# Editing a minibinder against arsenate reductase

The target is arsenate reductase from Anaeromyxobacter.

Target sequence: MSGEYVLWFDPRCSASRRALSLLRERGVEPALRRPLEEPPSADELAALLRALGLPARAVARRDEDEYQVLRLSDRTPEAELVEALAAHPRMLERPILVAGARAVLARPPERVLELLGPP

Starting binder sequence: NVRGLEEALEELYFIIAALERRLYIYYTAYRATGSPELLRIAKAIFARLVNVGLEALRTLKELRKAKGLPEKDNKEIKREFMNYLMRLSIKYGQ

Modelled complex:
């Protein structure tokens, strides 16, 4: 049950808490991954982006101070942005629900339901 | 809360100083030798320094709030901190 789903989660984030609540209402208890405490490697993040079907820019939080300090922009090459997000996880958007090779960016949080089977 | 924030900030400043010294050493050695290994180490130190530096800024803002200090000065304090980190980024982040 929990080993089937991993929620990339920040307890200070209302979307993260809402996503977790929605999963629990459906009887799912995901494993919780906290990227600020356990940062991904660049390889792990690349795999996550493949599961999401998204470029790194789609999960980059541009309003974080790290973005400005590192002088990142829309022109930053994909590989460089992946490395930056892995090294500076505050810039990594969450929540993200992972189910094996599939993942969804839970913004809005209700998108976690897309990876669950029918009720 | 004030005391815990002061202790955290002092530790962060100590770590920043140590990382900056190590970054200088490894980056200087990289420039002298061209070693990809030394560059990799310098980049890892730089990434850590950015993370710790911004954590220190956030901790300083929390400390100032806990002490009731004027929020209007927070913009200038942040600007000075960001300028410091951006200068490091220009020097070491390429």
């Amino acid at each position: 049950m929990s080993g089937e789903y991993v929620l990339w989660f920040d307890p200070r984030c209302s979307a993260s808490r809402r996503a977790l609540s929605l999963l629990r209402e459906r009887g799912v208890e995901p494993a919780l991954r906290r990227p600020l405490e356990e940062p991904p490697s660049a390889d792990e993040l690349a795999a996550l982006l493949r599961a999401l079907g998204l470029p790194a820019r789609a999960v980059a939080r541009r309003d974080e101070d790290e973005y400005q300090v590192l002088r990142l922009s829309d022109r930053t090459p994909e590989a460089e942005l992946v490395e930056a997000l892995a090294a500076h996880p505050r810039m990594l958007e969450r929540p993200i629900l992972v189910a094996g090779a599939r993942a969804v960016l839970a913004r809005p949080p209700e998108r976690v339901l897309e990876l669950l089977g029918p009720p | 809360n004030v005391r815990g924030l002061e202790e955290a900030l002092e530790e962060l400043y100590f770590i920043i100083a140590a990382l900056e010294r190590r970054l200088y050493i490894y980056y200087t050695a990289y420039r002298a030798t061209g070693s990809p290994e030394l560059l990799r180490i310098a980049k890892a130190i730089f990434a850590r320094l950015v993370n710790v530096g911004l954590e220190a800024l956030r901790t300083l803002k929390e400390l100032r709030k806990a002490k009731g200090l004027p929020e209007k000065d927070n913009k200038e304090i942040k600007r000075e901190f960001m300028n410091y980190l951006m200068r490091l980024s220009i020097k070491y982040g390429q």

All structures and outcomes described here are computed from predictions of the binding interface, and none is measured.

## Trial 1: L54→G, I90→V and Q94→N

The starting binder is the first working design, and applying L54→G, I90→V and Q94→N gives a large predicted loss. Binder L54, in helix 2, lies against target D65, E66 and V69, while binder I90, in helix 3, rests on target R71. The binder's terminal Q94 only grazes that arginine.

The variant cannot be placed reliably, so its contacts are unknown. Glycine removes a side chain and tends to destabilize helices, making L54→G a plausible cause.

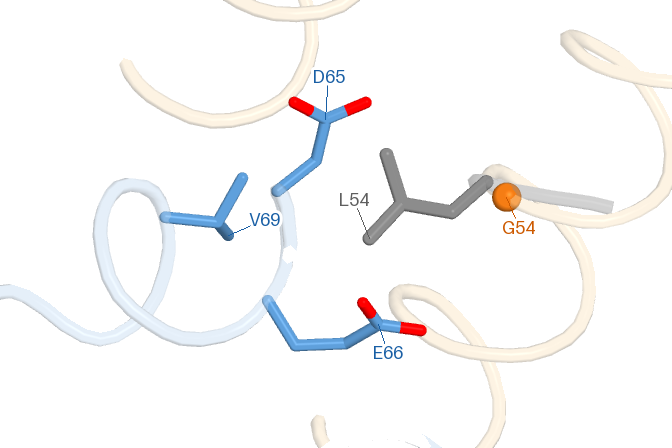
L54→G near target D65, E66 and V69, with the variant laid onto the earlier pose, the old side chain gray, the new residue orange and target residues blue. Only one of the repeated predictions is pictured each time, with dashes for its possible hydrogen bonds; the text follows the consensus of the predictions, so the two can differ.

## Trial 2: F46→Y and L85→Y

Together, F46→Y and L85→Y are predicted to diminish binding greatly. In the working design, binder F46 in helix 2 touches target L70, and binder L85 in helix 3 touches target V69. No dependable pose emerges for the variant. Both edits bring a hydroxyl to a nonpolar contact, and the one at 85 also adds a ring that may not fit.

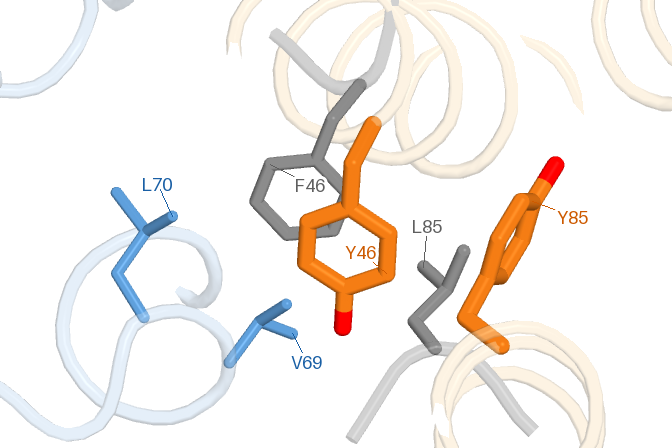
F46→Y and L85→Y beside target V69 and L70, with the variant overlaid on the earlier pose.

## Trial 3: N51→L, L54→M and I90→E

The variant with N51→L, L54→M and I90→E comes out far behind in the prediction. Binder N51, in helix 2, forms hydrogen bonds to target H88 and the backbone of target A87, which a leucine side chain cannot do. The other edits put a more flexible chain at binder position 54 and a charge at 90. With the variant's placement uncertain, any of these changes could contribute.

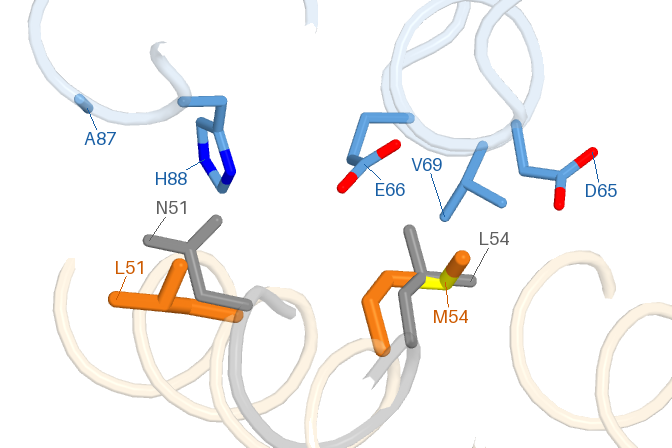
L54→M and N51→L with target D65, E66, V69, A87 and H88.

## Trial 4: F46→R, A47→D and R58→M

Combining F46→R, A47→D and R58→M, all in helix 2, is computed to be strongly unfavorable. Binder R46 keeps the contact with target L70 and reaches target A84. Binder D47 forms a hydrogen bond to target H88, which alanine only brushes. However, binder M58 gives up arginine's salt bridge to target E66 and its packing against target R90.

The binder also shifts. Its E20 pairs with target R71, and its Y27 and R31 meet target E80, but its N51 loses its hydrogen bonds and its V50 leaves target V69. The new contacts apparently fail to compensate for the old.

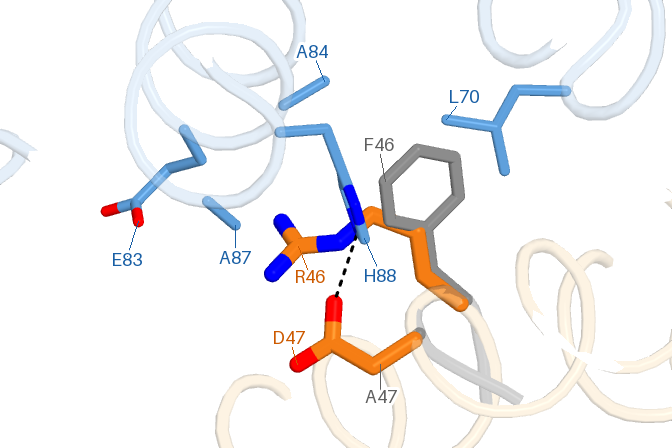
F46→R and A47→D near target L70, A84, A87 and H88, with the old binder laid onto the new pose.

## Trial 5: A47→L, R58→D and S89→A

A large predicted loss follows A47→L, R58→D and S89→A. The variant has no trustworthy pose, but chemistry suggests reasons. Aspartate at binder position 58 could repel target E66, which arginine attracts. Alanine lacks the hydroxyl of binder S89, a helix 3 residue that hydrogen bonds to the backbone of target V69. Leucine at 47 may crowd target A87 and H88.

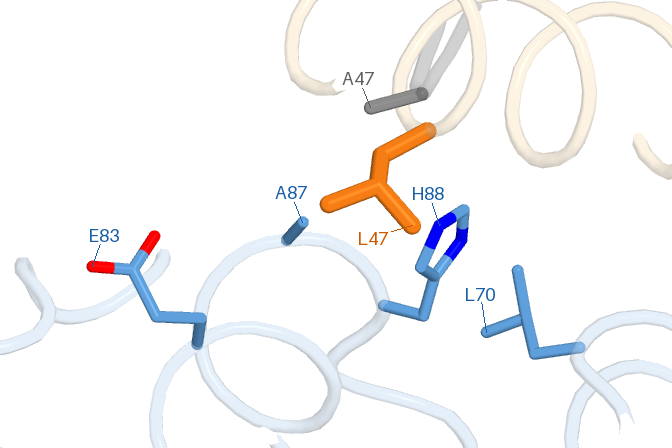
A47→L with target L70, E83, A87 and H88.

## Trial 6: F46→L and K78→I

With F46→L and K78→I, the binder comes out behind in the prediction. Its smaller L46 no longer holds contact with target L70, and its I78, in helix 3, cannot make lysine's salt bridge to target D65. Binder S89 also loses its contacts with target V69 and R71. This trial alone cannot separate the two edits.

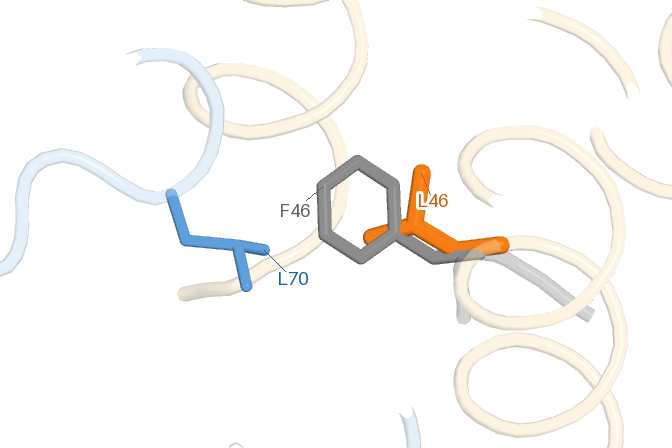
F46→L beside target L70.

## Trial 7: K78→H and M82→R

The pair K78→H and M82→R is predicted to diminish binding sharply. Binder M82, a helical turn from K78, lies across target D65, Q68 and V69. The variant's position is unresolved. Histidine, shorter than lysine and mostly neutral, is probably a poor partner for target D65, while arginine may bring a charge too near the nonpolar target V69.

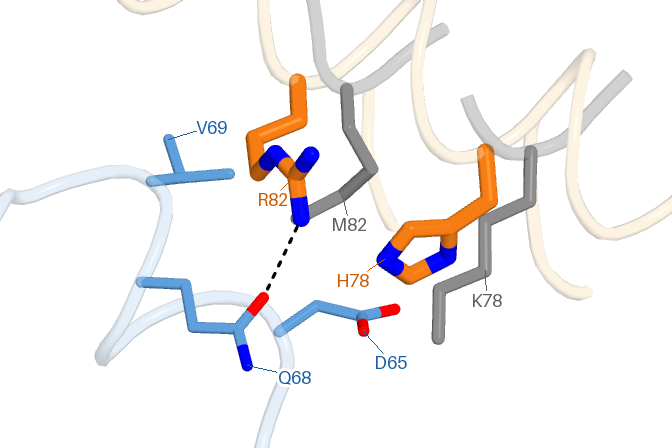
M82→R and K78→H with target D65, Q68 and V69.

## Trial 8: F46→L and L69→K

Predicted binding is essentially unchanged by F46→L and L69→K, and neither edit is kept. Binder position 69 lies in a loop and has no lasting target contact before or after. Binder L46 again loses target L70, while binder M86 and S89 lose contacts with target Q68 and V69, respectively.

The contacts do not explain why this costs so little. Since F46→L is tolerated here, K78→I becomes the likelier cause of the loss in trial 6.

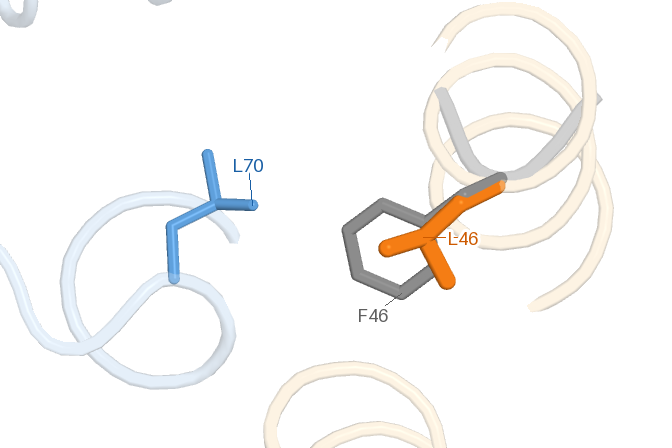
F46→L and target L70 in close-up.

## Trial 9: A47→T and L57→V

Making A47→T and L57→V in helix 2 is computed to be unfavorable. Binder T47 settles against target A87 and H88, which alanine hardly reaches. Binder V57 loses leucine's faint contact with target D65, and binder S89 stops packing against target V69. Both new residues branch at the beta carbon, which helices tend to disfavor, and that cost may outweigh the added packing.

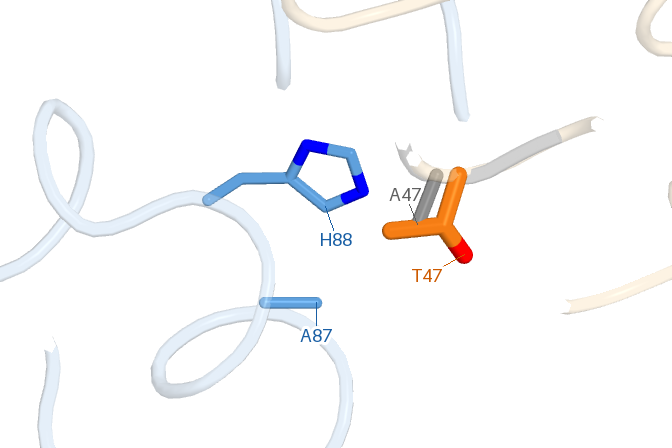
A47→T beside target A87 and H88.

## Trial 10: K43→R and S89→N

The variant carrying K43→R and S89→N comes out about level in the prediction and is not adopted. Binder position 43, in helix 2, makes no stable target contact with either side chain. Binder N89 preserves the hydrogen bond to the backbone of target V69 and moves its packing from that valine to target L70, while binder I90 loses target R71. One small polar residue seems able to stand in for another.

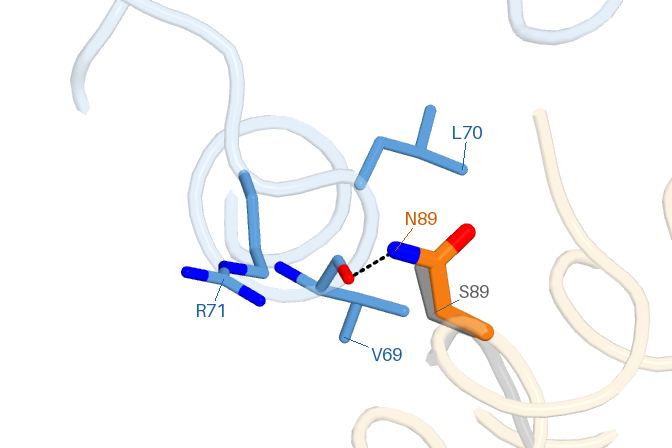
S89→N with target V69, L70 and R71.

## Trial 11: V50→E, L54→V and R58→V

Introducing V50→E, L54→V and R58→V produces a large predicted loss. Binder V50, in helix 2, sits against target V69 and H88, where glutamate could be costly to shield from water. Valine shortens the reach of binder position 54, and at 58 it cannot form a salt bridge with target E66. These explanations remain inferences because the variant finds no reliable placement.

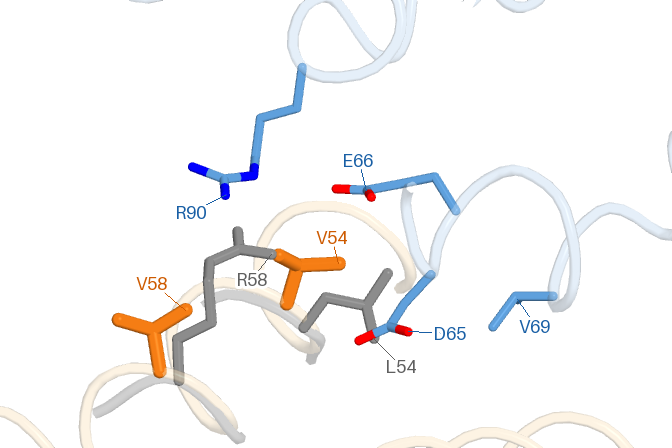
R58→V and L54→V near target D65, E66, V69 and R90, with the variant superimposed on the earlier pose.

## Trial 12: V50→S and N51→D

The edits V50→S and N51→D leave the binder far behind in the prediction. Its new contacts cannot be assigned with confidence. Serine offers less nonpolar surface to target V69 and H88. Aspartate resembles asparagine in shape but lacks its side-chain hydrogen bond donor, so it probably cannot keep the bond to the backbone of target A87.

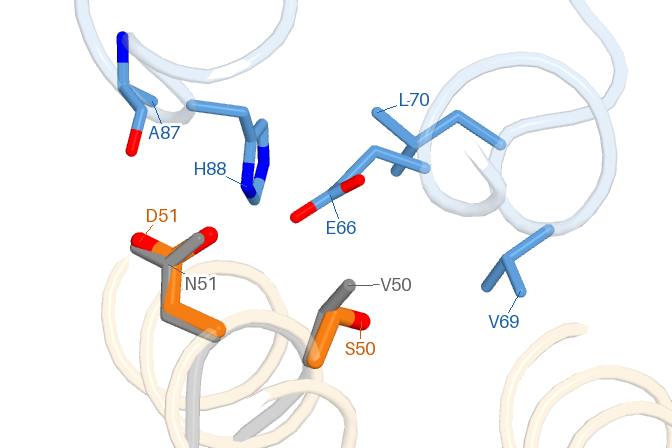
V50→S and N51→D near target V69, A87 and H88, with the variant laid onto the earlier pose.

## Trial 13: Y27→H and M86→I

Together, Y27→H and M86→I are predicted to boost binding, and both enter the working design. Binder M86, in helix 3, contacts target Q68, whereas I86 covers both Q68 and V69, although binder S89 stops packing on that valine. Binder position 27, in helix 1, has no persistent target contact in either form.

Compact, less flexible isoleucine may fit this surface more snugly despite its beta branching. An indirect contribution from Y27→H cannot be excluded.

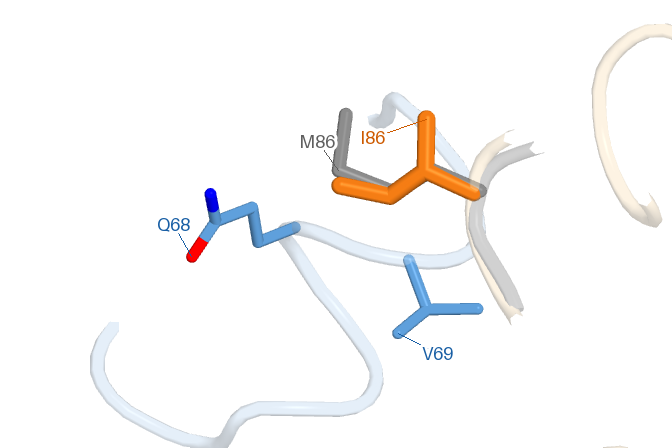
M86→I beside target Q68 and V69.

## Trial 14: R58→Y and S89→D

Against the updated working design, R58→Y and S89→D are computed to be unfavorable. Binder Y58 trades arginine's contacts with target E66 and R90 for a hydrogen bond to target D65. Binder D89 gains a salt bridge to target R71 and touches target L70, but drops the hydrogen bond to the backbone of target V69. Binder L54 also loses that valine. The new ion pair seems insufficient to repay these losses.

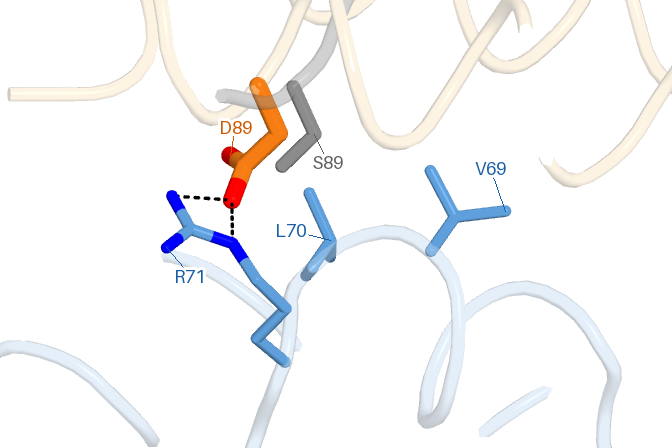
S89→D with target V69, L70 and R71.

## Trial 15: R21→A, V50→I and D73→E

The combination of R21→A, V50→I and D73→E comes out ahead in the prediction, and all three are carried forward. Binder I50 retains valine's contacts with target V69 and H88 and extends to target L70. Binder S89 loses its backbone hydrogen bond with target R71.

Binder positions 21, in helix 1, and 73, in helix 3, make no sustained target contact before or after. Better nonpolar packing from isoleucine's extra carbon is thus a plausible explanation, though no variant isolates it.

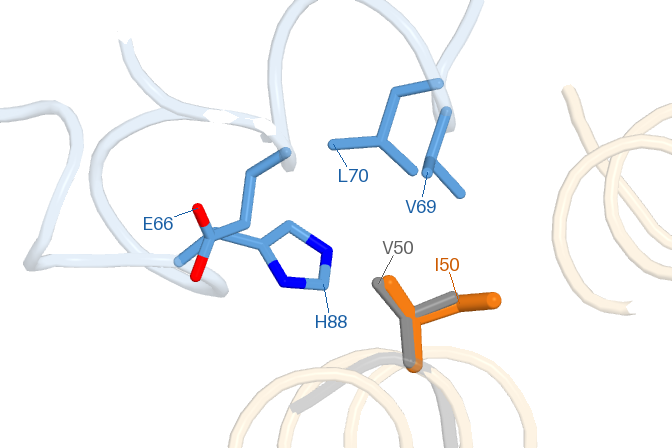
V50→I with target E66, V69, L70 and H88.

## Trial 16: F46→G, K78→S and S89→Y

Applying F46→G, K78→S and S89→Y to this working design gives a large predicted loss. Binder positions 46 and 50 both lose target L70, and binder S78 lacks the salt bridge to target D65. Binder Y89 leans on target L70 but forfeits the hydrogen bond to the backbone of target V69. Lost packing and polar contacts probably add up, and glycine may also loosen helix 2.

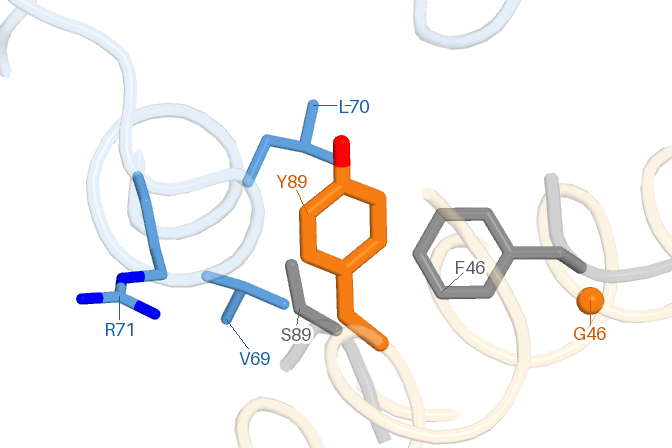
S89→Y and F46→G with target V69, L70 and R71.

## Trial 17: Y24→K, N83→Q and S89→H

The set Y24→K, N83→Q and S89→H is computed to be strongly unfavorable. Binder positions 24, in helix 1, and 83, in helix 3, have no regular target contact in either design. Binder H89 hydrogen bonds to the backbone of target L70 instead of V69 and lies against target L70 and R71. Binder I50 and I90 lose those same partners, respectively. The ring may displace useful packing, though the other edits could act through the fold.

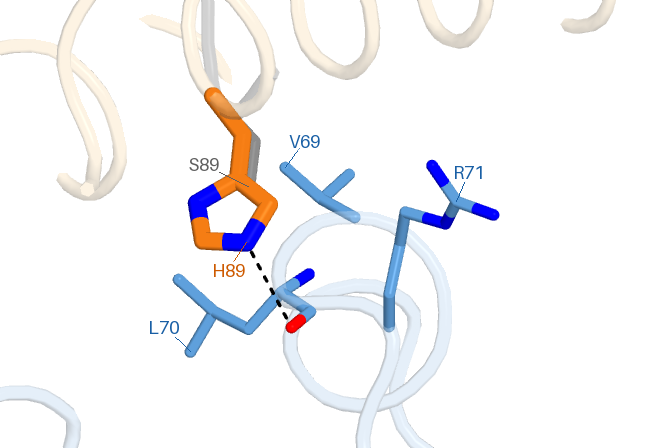
S89→H beside target V69, L70 and R71.

## Trial 18: F46→Y, R58→K and I86→Y

With F46→Y, R58→K and I86→Y, the binder falls far behind in the prediction. No convincing pose is found. Tyrosine may be too bulky where binder I86 meets target Q68 and V69, and at 46 it adds a hydroxyl near target L70. Lysine keeps the charge at 58 but may pair less well with target E66.

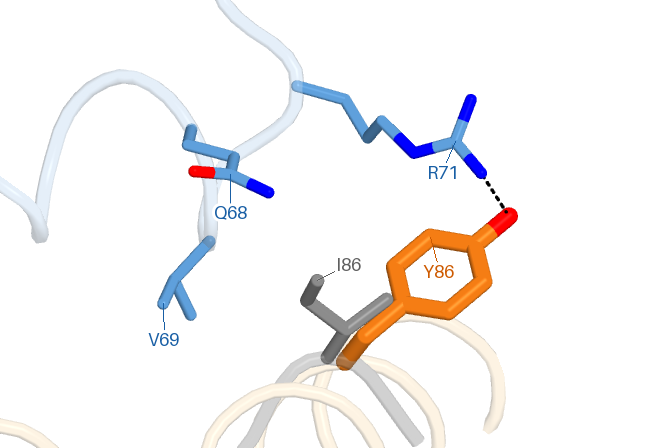
I86→Y with target Q68, V69 and R71.

## The design with R21→A, Y27→H, V50→I, D73→E and M86→I

The best design overall is the working design from trial 15, which includes the edits of trial 13. It comes out ahead of the starting binder in the prediction, and its interface is modelled with confidence.

Final binder sequence: NVRGLEEALEELYFIIAALEARLYIYHTAYRATGSPELLRIAKAIFARLINVGLEALRTLKELRKAKGLPEKENKEIKREFMNYLIRLSIKYGQ

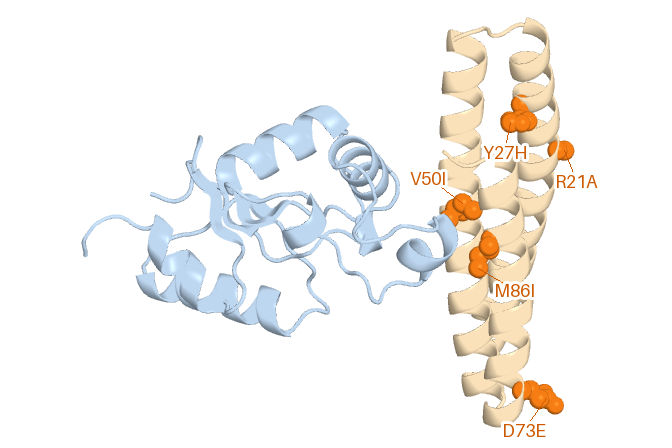
The whole final complex, with the target pale blue, the binder pale orange and side chains that differ from the start as orange spheres.

## What this target wants from a binder

The predictions favor nonpolar side chains from binder helices 2 and 3 gathered around target V69. Binder I50, L54, M82, L85 and I86 supply them, flanked by F46 on target L70 and I90 on target R71. Both predicted gains include an isoleucine that keeps its predecessor's partners and reaches a neighbor.

Around this patch, the favored binder has an amide at 51 for target A87 and H88, arginine at 58 for target E66, and lysine at 78 for target D65. At binder position 89, a small, neutral polar residue, serine or asparagine, preserves the hydrogen bond to the backbone of target V69.

The predictions argue against glycine at the interface, polar or bulky aromatic replacements around target V69, rings at binder position 89, and giving up the salt bridges to target D65 and E66, even for new contacts elsewhere. Because every trial combines edits, these preferences for individual positions remain inferences.